# Nanobody variants against a thiol-disulfide oxidoreductase

The target was a thiol-disulfide oxidoreductase from Pseudonocardiales.

Target sequence: MPNRMNLTAGTLVFDGDCGFCMRALGWLRVLDRDSRITTVPAQRPGAAELVDATVPECAASVRWKGADGTTAAGAEAANAALAVALGTELPVRLYRRTRTIQEAVYDWVSRHRGRLPGLTPWCRRYPGDCGRVD

Starting nanobody, numbered sequentially along its chain: DVQLVESGGGLVQAGGSLRLSCAASGFTISSDLGYWGRQAPGKGREWVSGIVPGTGSTAYASSVKGRFTISRDNAKNTLYLQMNNLKPEDTALYYCARDARVDFFPSIRYWGQGTQVTVSS

This is the structural model for those sequences.
């Protein structure tokens, strides 16, 4: 029997210097109506430890830790967050069937995110949250 | 008006223990990301520990892992830091911070005034 995903809560660590990432997070917030997801910029001290990752790993891709203690990265993390936001395992089930394609797209987006349209980066808007005080 | 009030600091001998408290006032949200930080004289601010809402997962700086324990009473909006086996290098002003989850942006990291912990040898 496949394991059931715990959809009650999770933590997502994102690139706080990335304006495109801010656009993506805006849509996640709209979908996460029950406020199940805690979002933390990777640049905040201690962020990597919250998701059982290292600082270089958080710099390479978005990271996730769910309520069941499972971790994910990249497109898997994005789909886990979406599943929790929507309250359904469907995004994760679809991800498993399209894993290679989604991770390839994620990697391409990640390499080019500085050229993609976005909003003011988190760390520019809130420099203290990223350890960048005057 | 949101305020954070740290308490429980003081003078303790090396090897001793203290429990710090951080009580929020003026804020009714019970599920926040909580942090403890510290600042020793002549040093920059150092992250000490964090606790994630919902999951309750905890994380610690390597310098305190195994000695400090973060906890939270969500009904009281109070964050705790149990500090055991204290060392002189733990001497610092300890402060708490919380992020509100009521909107998309972790809008304002709220900081208290801090509570002094002094560990004598």
């Amino acid at each position: 029997m496949p394991n059931r995903m715990n959809l009650t809560a999770g933590t997502l660590v994102f690139d706080g210097d990335c304006g495109f990432c801010m656009r993506a997070l805006g849509w996640l917030r709209v979908l996460d109506r029950d406020s199940r997801i805690t979002t933390v910029p990777a640049q905040r001290p201690g962020a990597a430890e919250l998701v059982d990752a290292t600082v270089p790993e958080c710099a390479a891709s978005v990271r996730w830790k769910g309520a069941d203690g499972t971790t994910a990265a990249g497109a898997e993390a994005a789909n886990a967050a979406l599943a929790v936001a929507l309250g359904t395992e469907l995004p994760v089930r679809l991800y498993r069937r399209t894993r290679t394609i989604q991770e390839a797209v994620y990697d391409w987006v990640s390499r080019h995110r500085g050229r993609l349209p976005g909003l003011t980066p988190w760390c520019r808007r809130y420099p203290g949250d990223c350890g960048r005080v005057d | 008006d949101v305020q954070l009030v740290e308490s429980g600091g003081g003078l303790v001998q090396a090897g001793g223990s203290l429990r710090l408290s951080c009580a929020a006032s003026g804020f009714t949200i019970s599920s926040d990301l909580g942090y403890w930080g510290r600042q020793a004289p002549g040093k920059g601010r150092e992250w000490v520990s964090g606790i994630v809402p919902g999951t309750g997962s905890t994380a610690y700086a390597s310098s305190v892992k195994g000695r400090f324990t973060i906890s939270r009473d969500n009904a009281k909006n109070t964050l705790y830091l149990q500090m055991n086996n204290l060392k002189p290098e733990d001497t610092a002003l300890y402060y708490c911070a919380r992020d509100a989850r009521v909107d998309f942006f972790p809008s304002i990291r709220y900081w208290g005034q801090g509570t002094q912990v002094t560990v004598s040898s």

Every structure and binding effect described here was predicted by computation, not measured.

1. The first variant carried D103G and F105G in the binder's CDR3, and its predicted affinity was higher. Asp103 had only grazed target Arg29, while Phe105 had rested against target Met22 and Trp122. Those contacts went, but in a shifted pose the Gly105 backbone hydrogen-bonded to Arg29. Glycine's flexibility may have let the loop offer its backbone to the arginine. This variant became the baseline.

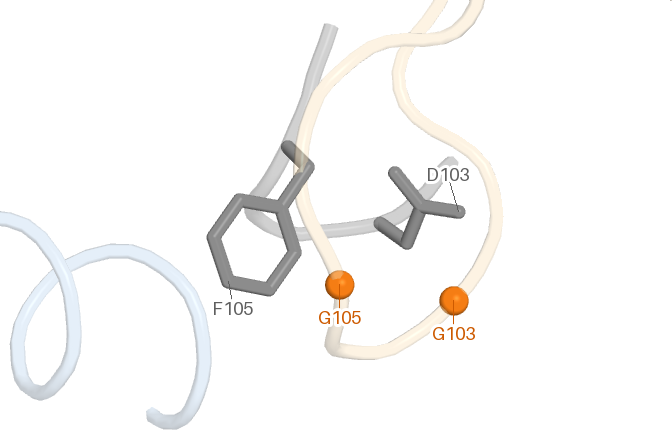
D103G and F105G with the old binder laid onto the new pose, old side chains gray and new orange; target residues, blue elsewhere, are too distant to draw. The close-ups each come from a single predicted structure, whose polar contacts are dashed; the description keeps to bonds found in a majority of the models.

2. Next came L33Y in CDR1 and V52W in CDR2, and the modelled interface deteriorated sharply. Leu33 had lain against target Val40 and Arg44, and Val52 against target Thr38 and Leu50. No reliable pose emerged, so crowding by the larger rings was only a plausible explanation.

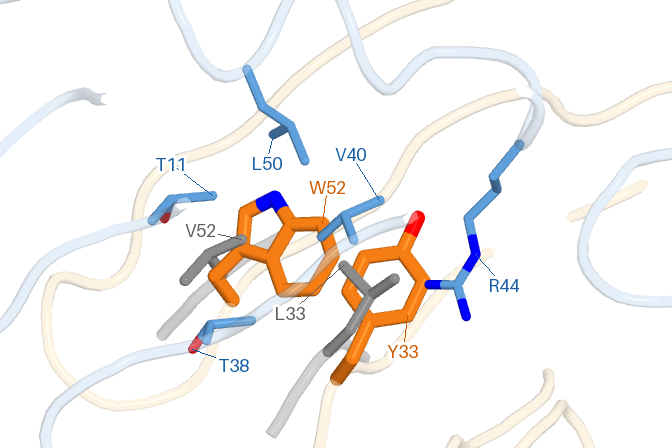
L33Y and V52W beside target Thr38, Val40, Arg44 and Leu50.

3. V52E, paired with R109A in CDR3, was computed to be strongly unfavorable. The binder could not be placed with confidence. Glutamate would have brought a charge near the target's nonpolar Leu50, while alanine gave up Arg109's salt bridge to target Asp129, along with its possible repulsion from target Arg44. Either change could have been responsible.

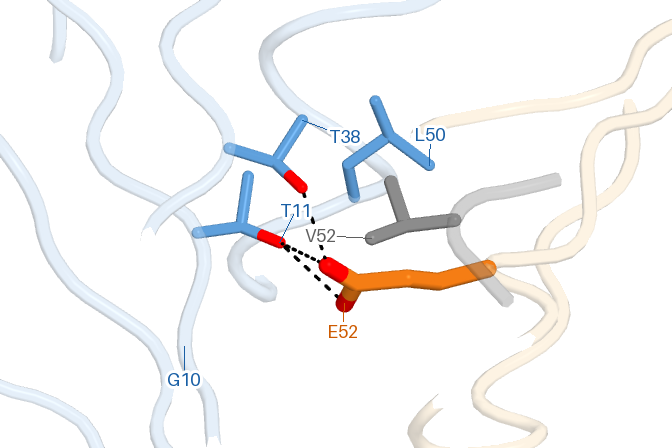
V52E beside target Gly10, Thr11, Thr38 and Leu50.

4. With S31N in CDR1 and S107D in CDR3, predicted affinity was lower. Ser31 had brushed target Ser35 and Thr38, and Ser107 target Arg29, Trp122 and Tyr126. Neither replacement held a steady contact. The pose moved, and binder Val52 lost its packing against target Thr38 and Leu50, which may have mattered more than those light touches.

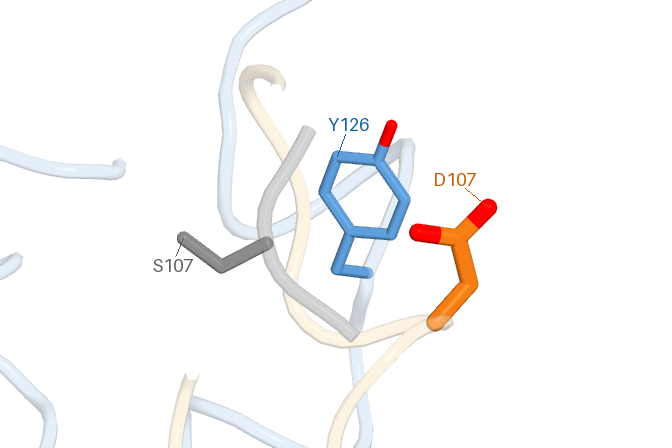
S107D near target Tyr126, with the old binder laid onto the new pose.

5. A variant combining S31D with F104Y in CDR3 was far inferior by the score. Tyr104 kept phenylalanine's contact with target Val30 and added a backbone hydrogen bond to target Arg29. Asp31, however, found no partner, and binder Val52 again lost its packing as the pose shifted. The local contacts did not explain so large a drop.

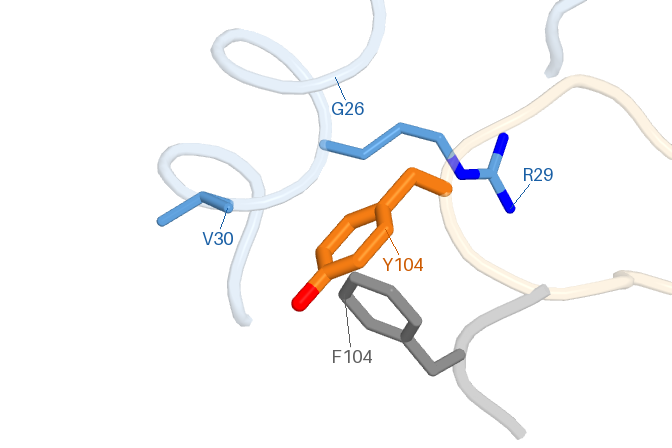
F104Y near target Gly26, Arg29 and Val30, with the old binder laid onto the new pose.

6. S31D appeared again, now with G56D in CDR2, and the predicted effect was strongly negative. Gly56 had made no lasting target contact, and the variant yielded no trustworthy pose. All three variants replacing binder Ser31 had fallen behind, suggesting a preference for a small neutral residue, although none tested that position alone.

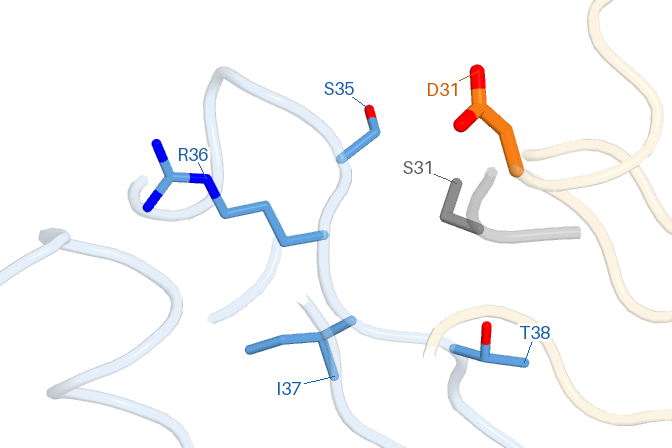
S31D near target Ser35, Arg36, Ile37 and Thr38, with the variant laid onto the earlier pose.

7. With G34M in CDR1 and T55S in CDR2, the modelled interface improved. Position 34 made no steady target contact before or after. Thr55 had touched target Ala9, Gly10 and Ala67 and hydrogen-bonded to Thr11; Ser55 kept only Ala67. The pose shifted, trading some packing for new contacts from binder Leu33 and Trp47 to target Leu50 and Glu49, plus a hydrogen bond from binder Ser57 to target Lys65. The benefit may therefore have been indirect. Both changes joined the baseline.

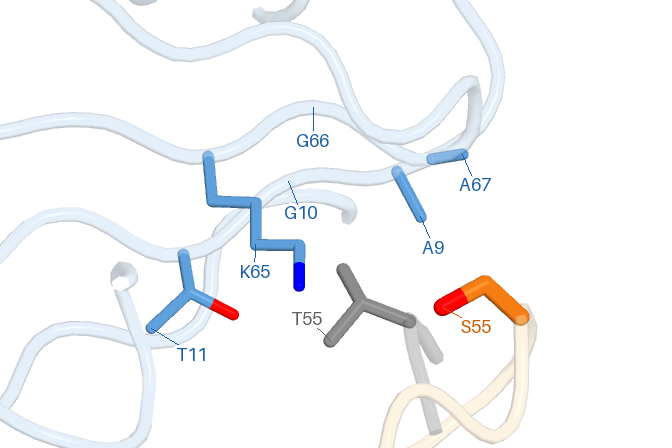
T55S beside target Ala9, Gly10, Thr11 and Ala67.

8. G54R and S57N, both in CDR2, were computed to be favorable. Where Gly54 had lacked a partner, Arg54 lay against target Ala9 and Arg36 and hydrogen-bonded to the backbone of target Asp34. Asn57 exchanged serine's hydrogen bond to target Lys65 for packing there and a bond to the backbone of target Gly66. Longer polar side chains plausibly suited this accessible backbone. Both changes were carried forward.

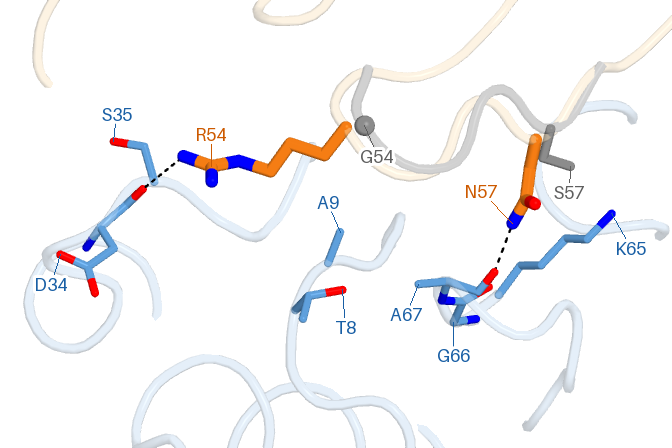
G54R and S57N beside target Ala9, Asp34, Lys65 and Gly66.

9. Predicted affinity was much lower with D99R and R101G in CDR3. Asp99 had formed a salt bridge with target Arg44; Arg99 put a like charge there, although it reached target Asp129. Gly101 lost Arg101's salt bridge to target Asp32 and its hydrogen bond to the backbone of target Ile37. Neighboring CDR3 contacts also went as the pose moved, suggesting that one or both charge pairs had anchored the loop.

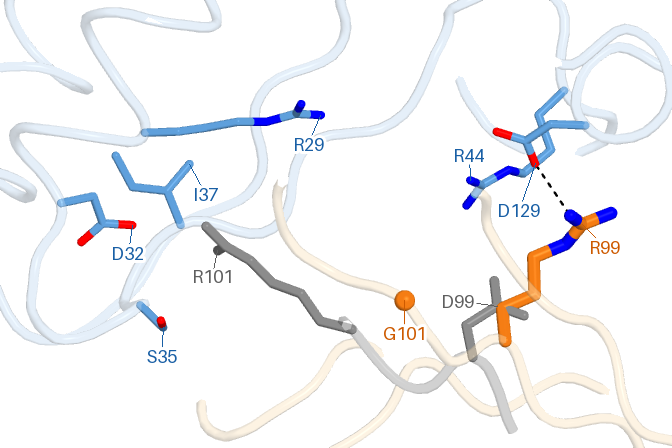
D99R and R101G among target Asp32, Ile37, Arg44 and Asp129.

10. The variant with N57Y and R109A was inferior to the baseline by the score. Tyr57 leaned on target Leu50 and Lys65 but lacked asparagine's bond to target Gly66. Ala109 removed a like charge near target Arg44, yet the pose shifted and binder Pro106 left target Tyr126 and Asp129. Any relief from repulsion apparently failed to offset the losses.

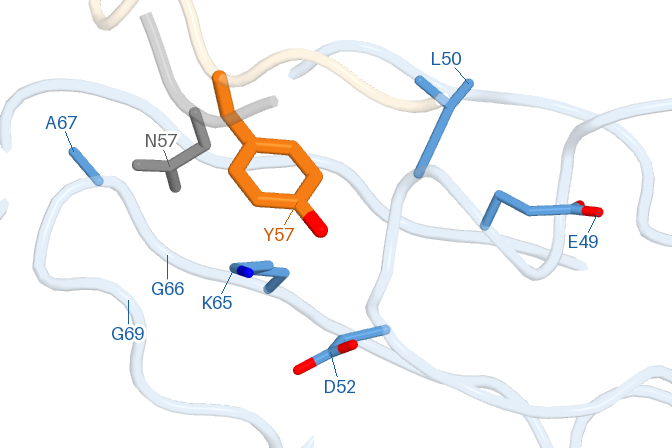
N57Y beside target Leu50, Lys65 and Gly66.

11. For V52W with R54H, both in CDR2, the predicted effect was strongly negative. No dependable pose was found. Val52 had sat lightly against target Thr11 and Leu50, perhaps with no room for tryptophan, and the shorter histidine may have lacked arginine's reach to target Asp34.

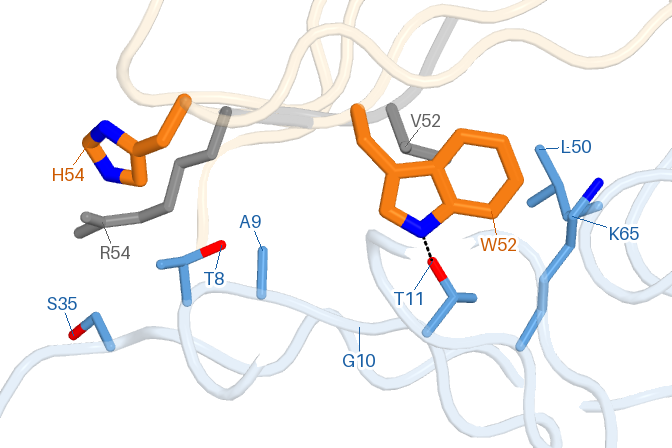
V52W and R54H beside target Ala9, Thr11 and Leu50.

12. The modelled interface deteriorated greatly with S55N and A59V in CDR2. Ser55 had rested on target Ala67, and Ala59 on target Glu49 and Leu50. Both replacements added bulk where small residues already met the target, which might explain why the binder no longer settled into a credible pose.

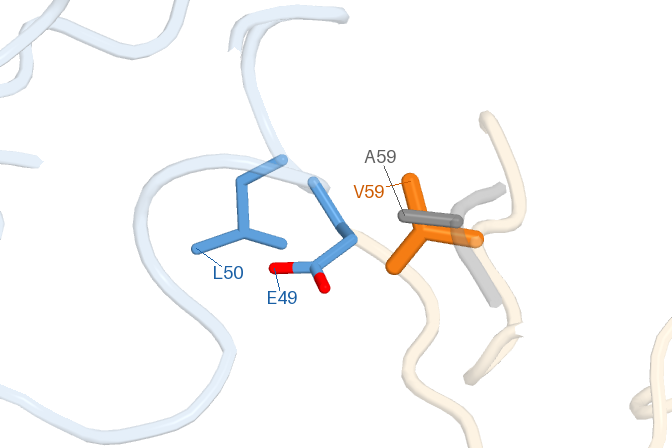
A59V beside target Glu49 and Leu50.

13. T58N in CDR2 with P106A in CDR3 was computed to be unfavorable. Asn58 lost threonine's faint contact with target Lys65. Pro106 had nestled against target Trp122, Tyr126 and Asp129, whereas Ala106 kept only Tyr126. Binder Gly105 also lost its bond to target Arg29, so the proline ring may have supplied both packing and loop shape.

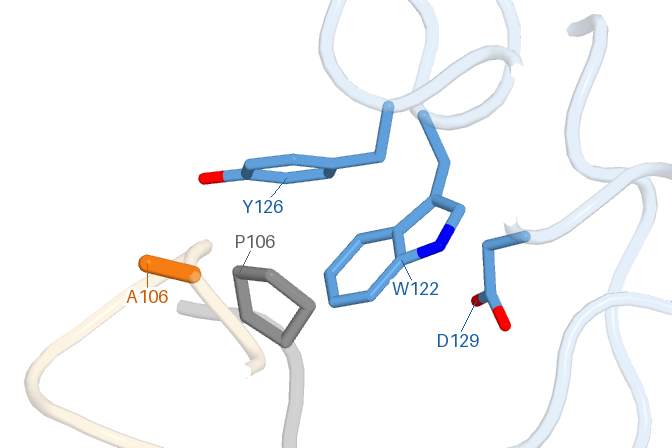
P106A beside target Trp122, Tyr126 and Asp129.

14. Combining V52F with N57Y gave a much lower predicted affinity. The pose was too uncertain to read contacts from. N57Y had earlier accompanied a milder decline, so the suspicion fell on a large ring at binder position 52, near target Thr11 and Leu50.

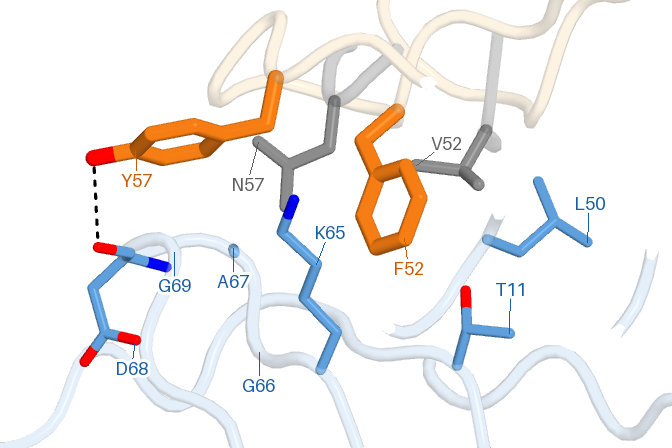
V52F and N57Y beside target Thr11, Leu50, Lys65 and Gly66.

15. S55T restored the starting threonine alongside R109S, and this variant was inferior by the score. Thr55 still touched target Ala67, and Ser109 merely skimmed target Arg44. Binder Arg54 and Asn57 lost their packing on target Ala9 and Lys65, respectively. The extra methyl group may have disturbed CDR2, but its effect could not be separated from the loss of binder Arg109.

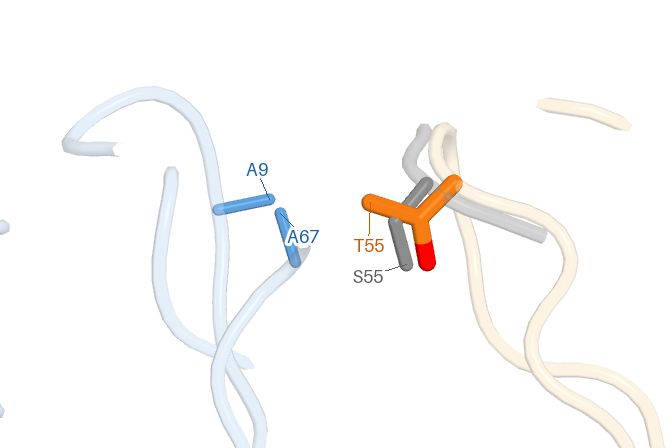
S55T beside target Ala9 and Ala67.

The best design overall was variant 8, carrying G34M, G54R, T55S, S57N, D103G and F105G. It was far superior to the start by the score, and its interface was predicted with moderate confidence.

Final sequence: DVQLVESGGGLVQAGGSLRLSCAASGFTISSDLMYWGRQAPGKGREWVSGIVPRSGNTAYASSVKGRFTISRDNAKNTLYLQMNNLKPEDTALYYCARDARVGFGPSIRYWGQGTQVTVSS

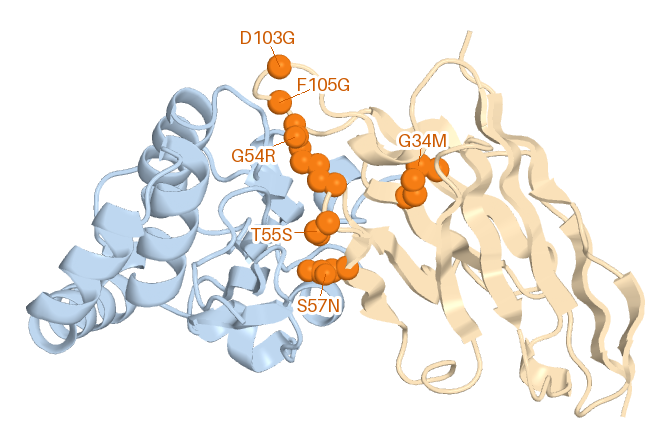
The whole final complex, target pale blue and binder pale orange, with side chains that differ from the start as orange spheres.

For this target, the predictions favored a CDR3 with complementary charges: Asp99 facing target Arg44, and Arg101 facing target Asp32. They favored glycines around binder Phe104, with all three backbones bonding to target Arg29, followed by Pro106 against target Trp122 and Tyr126. In CDR2 they favored hydrogen-bond donors able to reach the target's backbone, Arg54 and Asn57, beside a small Ser55. Binder Leu33, Trp47 and Ala59 supplied nonpolar packing around target Glu49 and Leu50.

The predictions disfavored aromatic or acidic residues at binder position 52, aspartate or asparagine at 31, extra bulk at 55 and 59, charge reversal at 99, and removal of Arg109 despite its like-charged neighbor. Because changes always came in pairs, each single-position preference remained an inference, best supported where it recurred, as with the compact, nonpolar Val52.